# Side-chain swaps in a nanobody against a Sphingomonadales zinc-binding domain-containing protein

The target is a zinc-binding domain-containing protein from Sphingomonadales, possibly a single domain of the full protein. The modeled site joins an N-terminal loop, rich in prolines and aromatic residues, to a patch of helix and strand. All structures and binding effects described here are computed, and none has been measured.

Target sequence: MKQPPFGWIPGRENYMPLRTLFDCALYKVNLRVTCKACDHSRVVDAPGLWWLAERKRWDQDIRTFSRRFYCGECWRKRRFVVRNVKVIQSQEEAEGPLLPGPDKREWKARLSRYRA

Starting nanobody (VHH) sequence: QVQLQESGGGLVQPGGSLRLSCIASGRTSIIDAMGWFRQVPGKERTFVSGIWLDDDTTYYVNSVKGRFTISRDRAKNTVYLQMNSLKPEDTAVYYCAAWNEELWETYWGQGTQVTVSS

Folding the sequences together gives this model.
Amino acid sequence: MKQPPFGWIPGRENYMPLRTLFDCALYKVNLRVTCKACDHSRVVDAPGLWWLAERKRWDQDIRTFSRRFYCGECWRKRRFVVRNVKVIQSQEEAEGPLLPGPDKREWKARLSRYRA
Amino acid sequence: QVQLQESGGGLVQPGGSLRLSCIASGRTSIIDAMGWFRQVPGKERTFVSGIWLDDDTTYYVNSVKGRFTISRDRAKNTVYLQMNSLKPEDTAVYYCAAWNEELWETYWGQGTQVTVSS
């Protein structure tokens, strides 16, 4: 089934589109990244990327952050860095090892700032 | 630039029906999906229904399933929301929305008032 448009997360009564990596961590949603050059596709651990971006103080807006992705297949096969990718939300499990996340205290502290 | 024009709102008694229409104009080739949202004063805008324009896959918030039907007219760049069995809690300003997946952008209409009152 196609993912919902508008960044809408099924089951939500209020409109809270997926806009940031923090939203991905909050709603446990991953991102499917597809290379426009070679069509290779991978589901990435977006909640883990949130914690990395939080620690690095990177912009967490998905549109802006997506420019940090590159195609691993193009790099592996052609030694080119290709950053022309499409990013969509995904309920699928991330492929490969998960990134480190926050501990319980850090997560609770962050939640209380964003819960409202 | 995408422009959306809603119509069809109004006052109706509980149990009644309304049909909302939304015509898209401008750069309509960039629209991947269309849909409807609604907003009650003092609250955030909420999703009601959406449709992907390439395969007509549809989505509904649970509170309207079985009562509301989204559809579209490909020839006229128009999306509809048929609202049946209306309840007072459906009272809101209804907004047409268009979605560009690649740009991750939502384009909004100006809204049409739907009031369900006994």

Numbering runs sequentially along each chain and follows no antibody scheme. At the start, the binder's framework and all three CDR loops gather around target P4, P5, F6 and W8, while CDR3 also reaches target L18, K36, R63, K86 and I88. Each step alters the parent, meaning the best design so far.

## Step 1: W99K and W104R

Two CDR3 tryptophans become cations: binder W99, which rests on target P5 and F6, and W104, which contacts target L18, R63 and I88. With these swaps, the modeled complex seems more loosely bound, and the parent stays. No reliable pose emerges. Positive charge may suit these partly nonpolar, partly basic surfaces poorly.

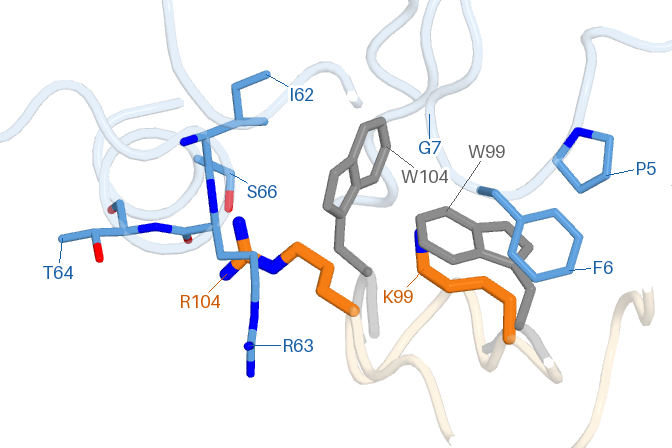
W104R and W99K are overlaid on the parent's pose near target P5, F6, I62 and R63, with old side chains gray, new ones orange and target residues blue. Each close-up shows one of several predicted models, with close polar atoms joined by dashes; only those that persist from model to model count as bonds in the text.

## Step 2: D55W and W99L

Binder D55, in CDR2, grazes target K2, while W99 covers target P5 and F6. Modeled together, D55W and W99L appear to impair binding and are dropped. The variant cannot be placed with confidence, so added bulk at 55 and a poorer fit at 99 both remain possible causes.

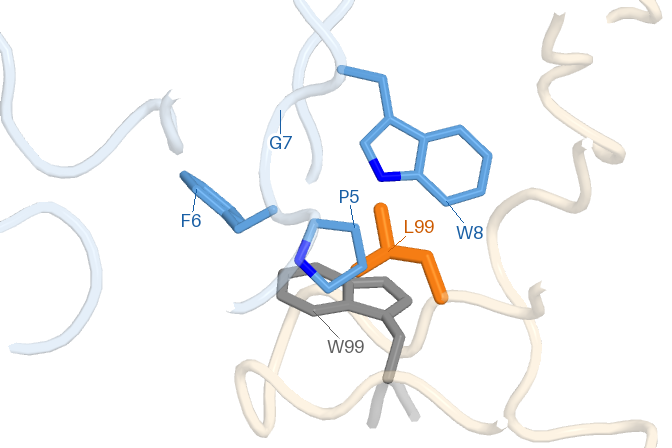
W99L is shown beside target P5, F6 and W8.

## Step 3: A98G and T106D

In CDR3, binder A98 brushes target F6 and T106 lies against it. The A98G/T106D variant's affinity is estimated to be higher than the parent's, and it becomes the new parent.

G98 stays at the edge of F6, while D106 forms a salt bridge with target R19. Binder W99 also gains contact with R19, and W104 hydrogen-bonds to the backbone of target V87. The new charge pair is a plausible cause, though glycine may also help the loop settle.

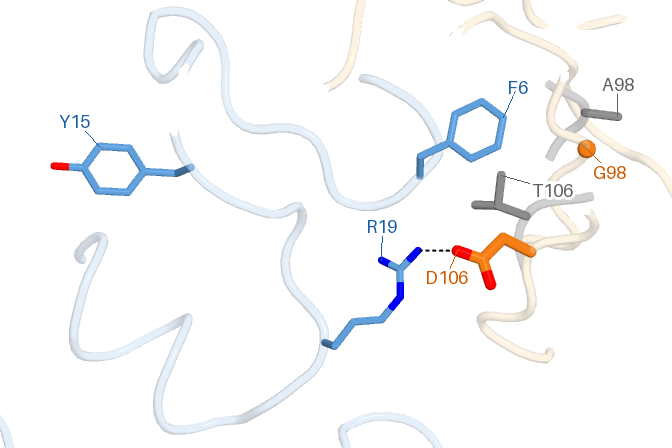
T106D and A98G are shown with target F6, Y15 and R19.

## Step 4: W99F and E101A

Binder W99 now touches target P5, F6 and R19, and its CDR3 neighbor E101 contacts target I88 and pairs with K86. With W99F and E101A, the predicted complex seems far more loosely bound, so neither is kept. There is no dependable pose, but a smaller ring and a missing carboxylate could weaken both parts of the site.

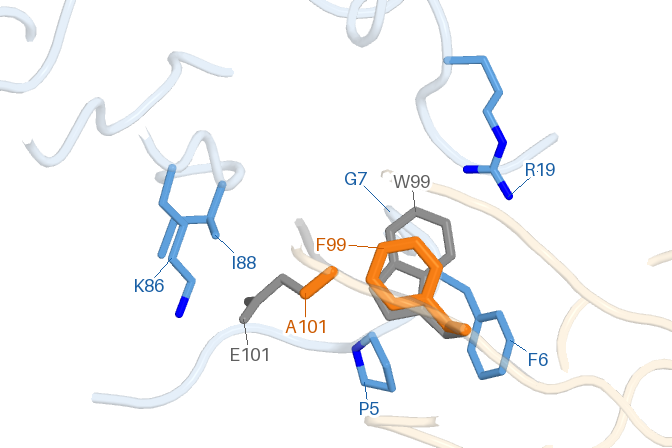
W99F and E101A are overlaid on the parent's pose near target P5, F6, R19, K86 and I88.

## Step 5: W52F and Y59K

Binder W52 and Y59, both in CDR2, lie against target P4 and P5 and hydrogen-bond to the target backbone at Q3 and K2, respectively. In the model, W52F with Y59K appears to impair binding greatly, and the parent stands. The binding geometry is uncertain. Phenylalanine lacks the indole's hydrogen-bond donor, and lysine offers the prolines no flat face, so either may contribute.

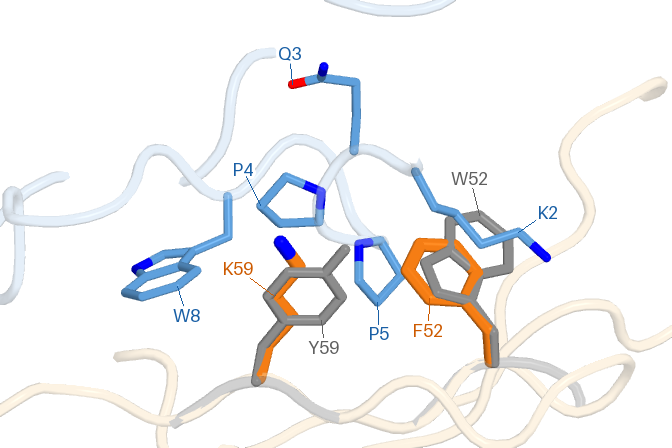
W52F and Y59K are overlaid on the parent's pose along target K2 to P5 and W8.

## Step 6: D55L and Y59F

In this parent, binder D55 forms a salt bridge with target K2, whose backbone bonds to binder Y59. The D55L/Y59F variant's affinity is estimated to be far lower, and it is discarded. No trustworthy pose is available. Each swap removes a polar group that holds K2, which may loosen the target's N-terminus.

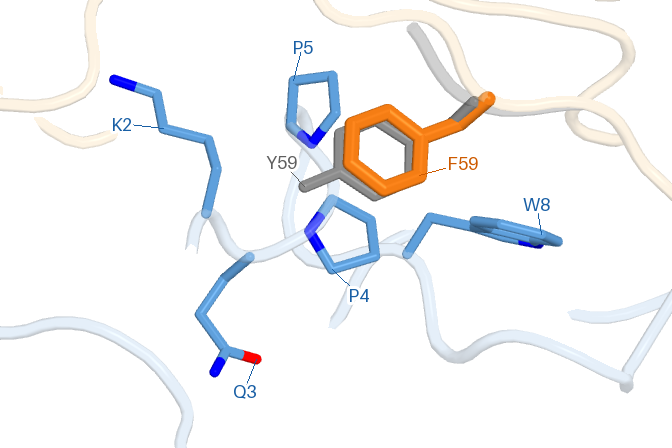
Y59F is shown with target K2 to P5 and W8.

## Step 7: W104F

Binder W104 sits among target L18, I62, R63, V87 and I88 and bonds to the V87 backbone. With W104F, the modeled complex seems more tightly bound, and the swap is carried forward.

F104 gives up that bond and the R63 contact, but reaches target L31 and Q89, and its backbone bonds to target R19. In the framework, binder F37 and R45 engage target Y15, and E44 meets target N14. Binder E101 loses target K86, and W99 loses R19. The smaller ring probably fits this hydrophobic pocket better, letting the framework approach.

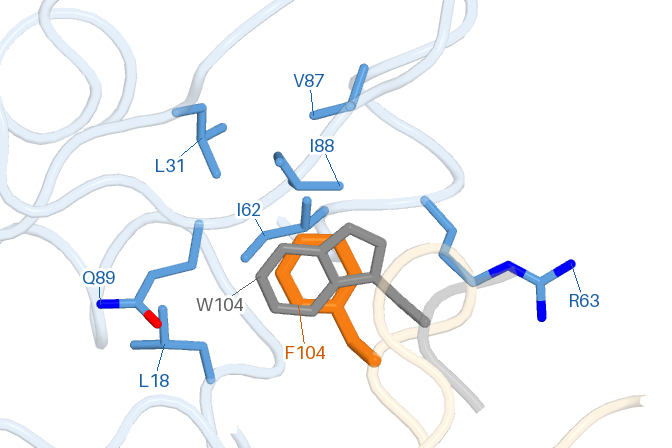
W104F is shown among target L18, L31, I62, V87, I88 and Q89.

## Step 8: L103Y

Binder L103, in CDR3, makes only glancing contact with target R63. When modeled, L103Y appears to impair binding severely and is not kept. Tyrosine engages R63 no better. Binder T46 gains target N14, but binder F104, V61 and D106 lose packing against target L31, W8 and Y15, respectively. The larger side chain may shift the loop and unseat its neighbor.

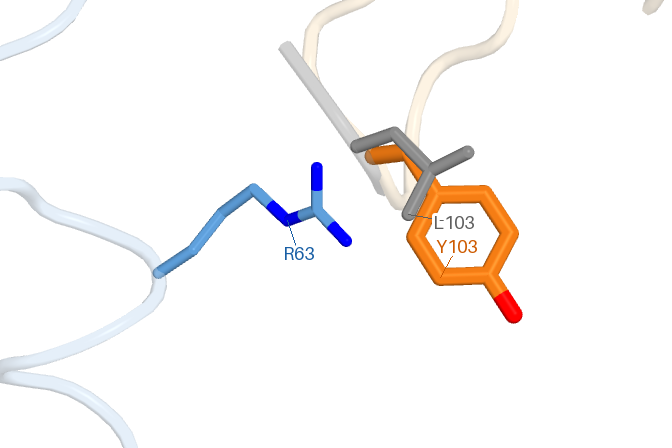
L103Y is shown beside target R63.

## Step 9: D55Q and Y59M

Binder D55 touches target K2, while Y59 bonds to the K2 backbone and covers target Q3, P4, P5 and W8. The D55Q/Y59M variant's estimated affinity is far below that of the parent, which stays. Q55 has no stable contact, and M59 retains P4, P5 and W8 but loses Q3 and the hydrogen bond. Nonpolar contact alone may be insufficient along this stretch.

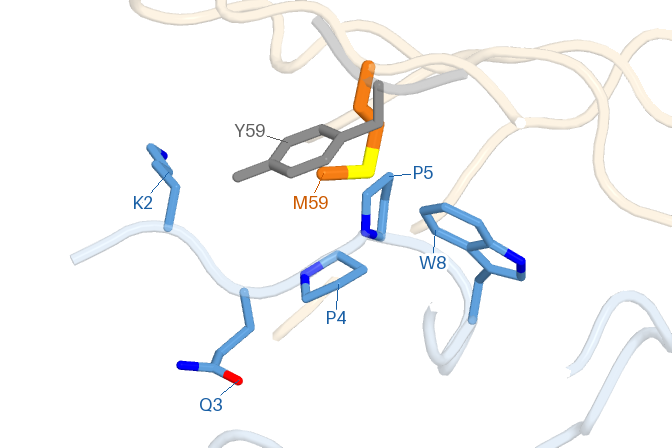
Y59M is shown with target K2 to P5 and W8.

## Step 10: F104Q

Binder F104 fills the pocket lined by target L18, L31, I62, V87 and I88. With F104Q, the predicted complex seems much more loosely bound, so phenylalanine stays. Q104 hydrogen-bonds to target Q89 but loses the hydrophobic contacts, while binder E101 regains its salt bridge to target K86. These polar gains apparently cannot replace a buried ring.

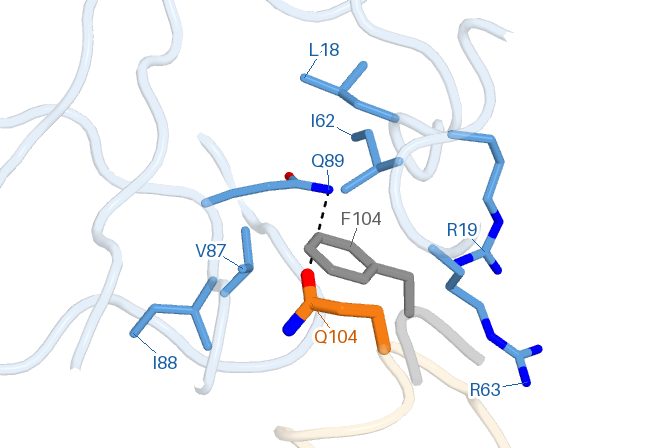
F104Q is shown among target L18, I62, V87, I88 and Q89.

## Step 11: W99F and E102I

Binder W99 lies on target P5 and F6, and E102, also in CDR3, pairs with target K36 and touches K86. Modeling W99F with E102I suggests greatly impaired binding, and both are dropped. The pose is unresolved. Removing an acid from beside two lysines may be costly, though its effect cannot be separated from that of W99F.

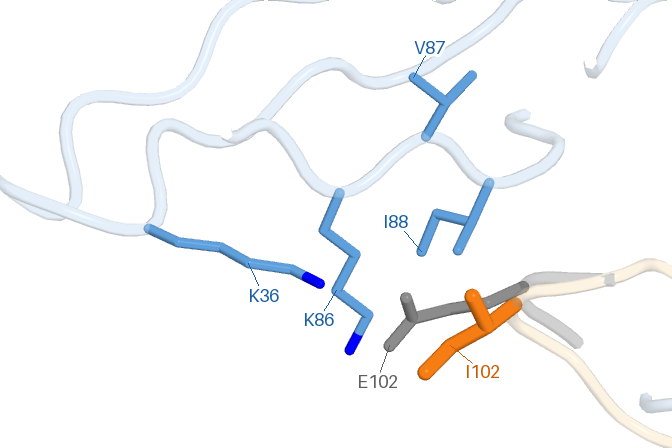
E102I is overlaid on the parent's pose near target K36 and K86.

## Step 12: W99Y and E101W

Binder W99 contacts target P5 and F6, while E101 leans on target I88. The W99Y/E101W variant's affinity is estimated to be far lower, leaving the parent in place. With no credible pose, contacts cannot explain the loss, although tryptophan at 101 might crowd the target strand.

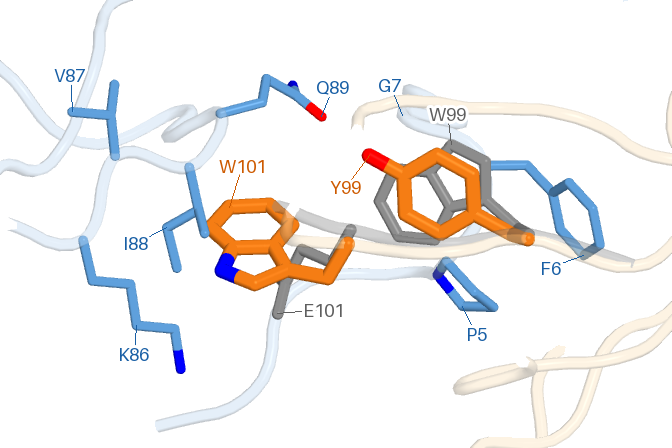
E101W and W99Y are overlaid on the parent's pose near target P5, F6, K86 and I88.

## Step 13: W99Q and F104R

Polar side chains replace binder W99, on target P5 and F6, and binder F104, in the hydrophobic pocket. With both swaps, the modeled complex seems more loosely bound, and the parent is retained.

Q99 touches F6 and bonds to its backbone but leaves P5. R104 bonds to the backbone of target L18 and packs only against I62. Hydrogen bonds again seem a poor trade for nonpolar packing.

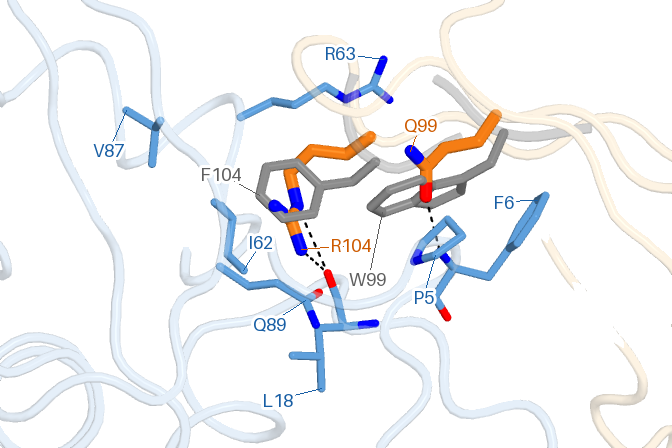
F104R and W99Q are shown with target P5, F6, L18 and I62.

## Step 14: L103F

Binder L103 lies at the fringe of target R63. The modeled swap, L103F, appears to impair binding sharply and is discarded. F103 remains peripheral, while binder F104 loses target L31 and binder E44 loses target N14. Tyrosine also breaks the L31 contact, which points to the ring itself as the likely problem.

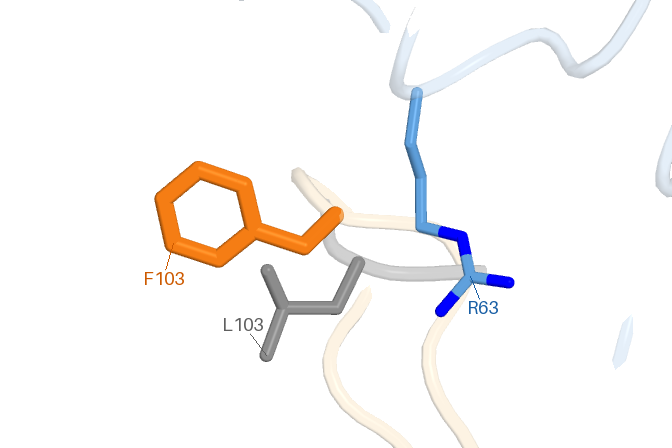
L103F is shown beside target R63.

## Step 15: Y59H and D106S

Binder Y59 spans target K2 to P5 and W8, while D106 hydrogen-bonds to target Y15 and pairs with R19. Estimated affinity for Y59H/D106S is far lower than the parent's, and neither swap is kept. No pose is well supported. Serine cannot form the salt bridge, and histidine may be too short to reach the K2 backbone.

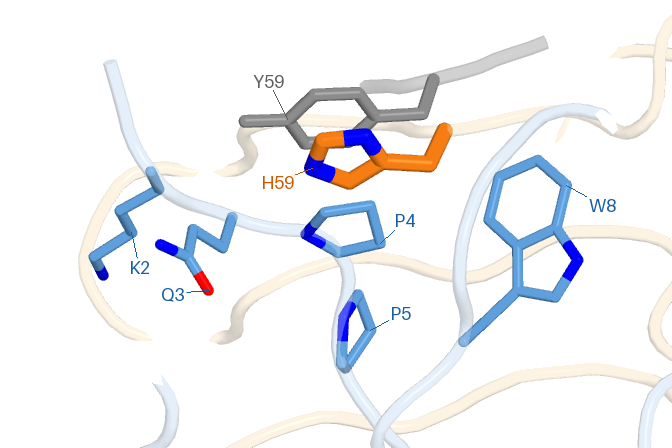
Y59H is shown with target K2 to P5 and W8.

## Step 16: E101Q

Binder E101 rests against target I88. With E101Q, the predicted complex seems about as tightly bound, and the parent is unchanged. Q101 keeps the I88 contact, and binder W99 gains one with target Q89. The charge seems dispensable, consistent with this parent having no salt bridge from 101 to target K86.

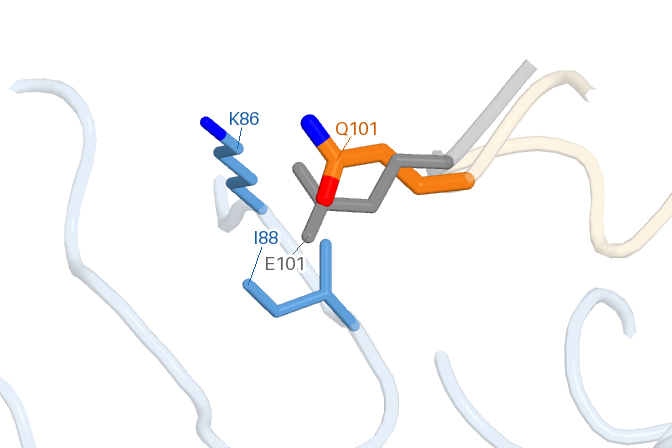
E101Q is shown with target K86 and I88.

## Step 17: G35A and I51V

Binder G35, in CDR1, and I51, in CDR2, lightly touch target F6 and P5, respectively. Modeled as a pair, G35A and I51V appear to impair binding greatly and are dropped.

A35 presses on F6, and V51 has no lasting target contact. Binder T46 gains target N14, but E105 loses its salt bridge to target R63. The added methyl may crowd F6, or valine may support CDR2 less well.

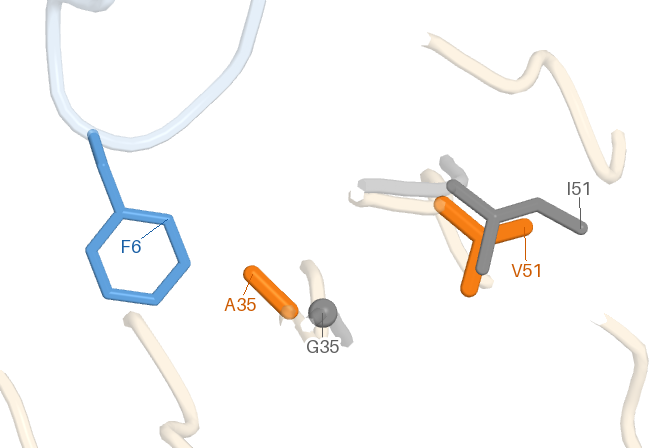
G35A and I51V are shown with target F6.

## Step 18: A97P and W99M

In CDR3, binder A97 contacts target F6, and W99 contacts both P5 and F6. The A97P/W99M variant's affinity is estimated to be higher than the parent's, and both swaps are carried forward.

P97 and M99 keep the same partners, while binder T46 gains target N14 and D55 loses target K2. These contacts do little to explain the gain. Proline may stiffen the loop base and methionine may mold around F6, but neither is tested alone.

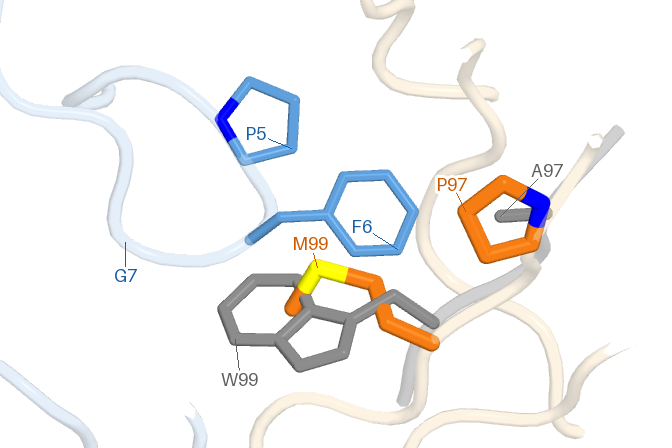
W99M and A97P are shown with target P5, F6 and G7.

## Step 19: Y59T and P97H

Binder Y59 lines target K2 to P5 and W8, and P97 sits against target F6. With Y59T and P97H, the modeled complex seems far more loosely bound, so the parent stays. Its placement is uncertain. Threonine probably cannot span the tyrosine's surface, and histidine may be too large or polar beside F6.

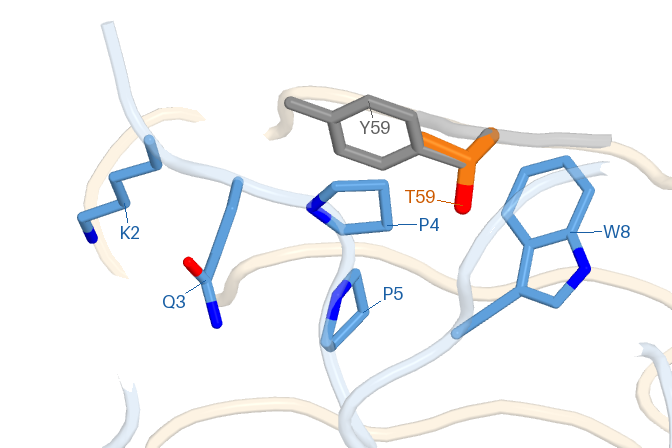
Y59T is overlaid on the parent's pose along target K2 to P5 and W8.

## Final design: A97P, A98G, W99M, W104F and T106D

The best design comes from step 18 and includes the swaps of steps 3 and 7, all in CDR3. It is predicted to bind far better than the start, with a confidently modeled interface.

Final sequence: QVQLQESGGGLVQPGGSLRLSCIASGRTSIIDAMGWFRQVPGKERTFVSGIWLDDDTTYYVNSVKGRFTISRDRAKNTVYLQMNSLKPEDTAVYYCPGMNEELFEDYWGQGTQVTVSS

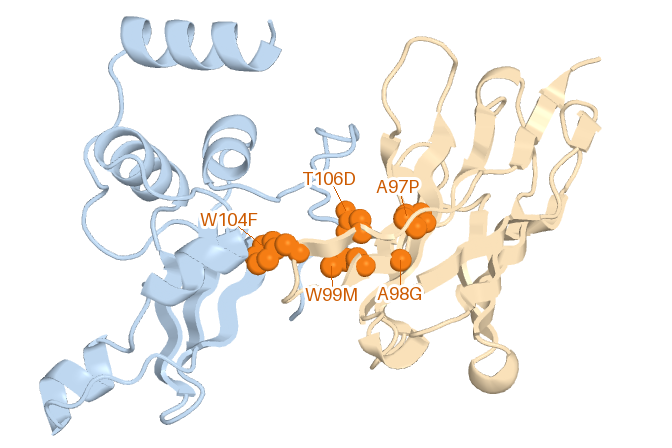
The whole final complex is shown with the target pale blue, the binder pale orange and side chains that differ from the start as orange spheres.

## What the target wants from a binder

The predictions favor a compact hydrophobic ring at binder 104, facing target L18, L31, I62, V87 and I88. Single swaps place phenylalanine above tryptophan and far above glutamine. At neighboring 103, leucine is strongly preferred to either aromatic tried.

Along the target's N-terminal loop, the favored design keeps binder W52 and Y59, which combine ring packing with hydrogen bonds to the backbone. Every variant lacking either fares far worse, though each carries a second swap. Target F6 is surrounded by nonpolar binder F37, P97 and M99, with methionine supported only in combination with proline. Binder framework residues 44 to 47 hold target E13 to Y15.

Around these patches, the predictions favor acids: binder D54, E102 and E105 pair with target K2, K36 and R63. Binder D106 initially pairs with target R19 and hydrogen-bonds to Y15 in the final model, while 101 tolerates neutral glutamine. The predictions argue against polar or cationic residues at 104, rings at 103, the G35A/I51V pair, and stripping the polar groups that hold the target's N-terminus.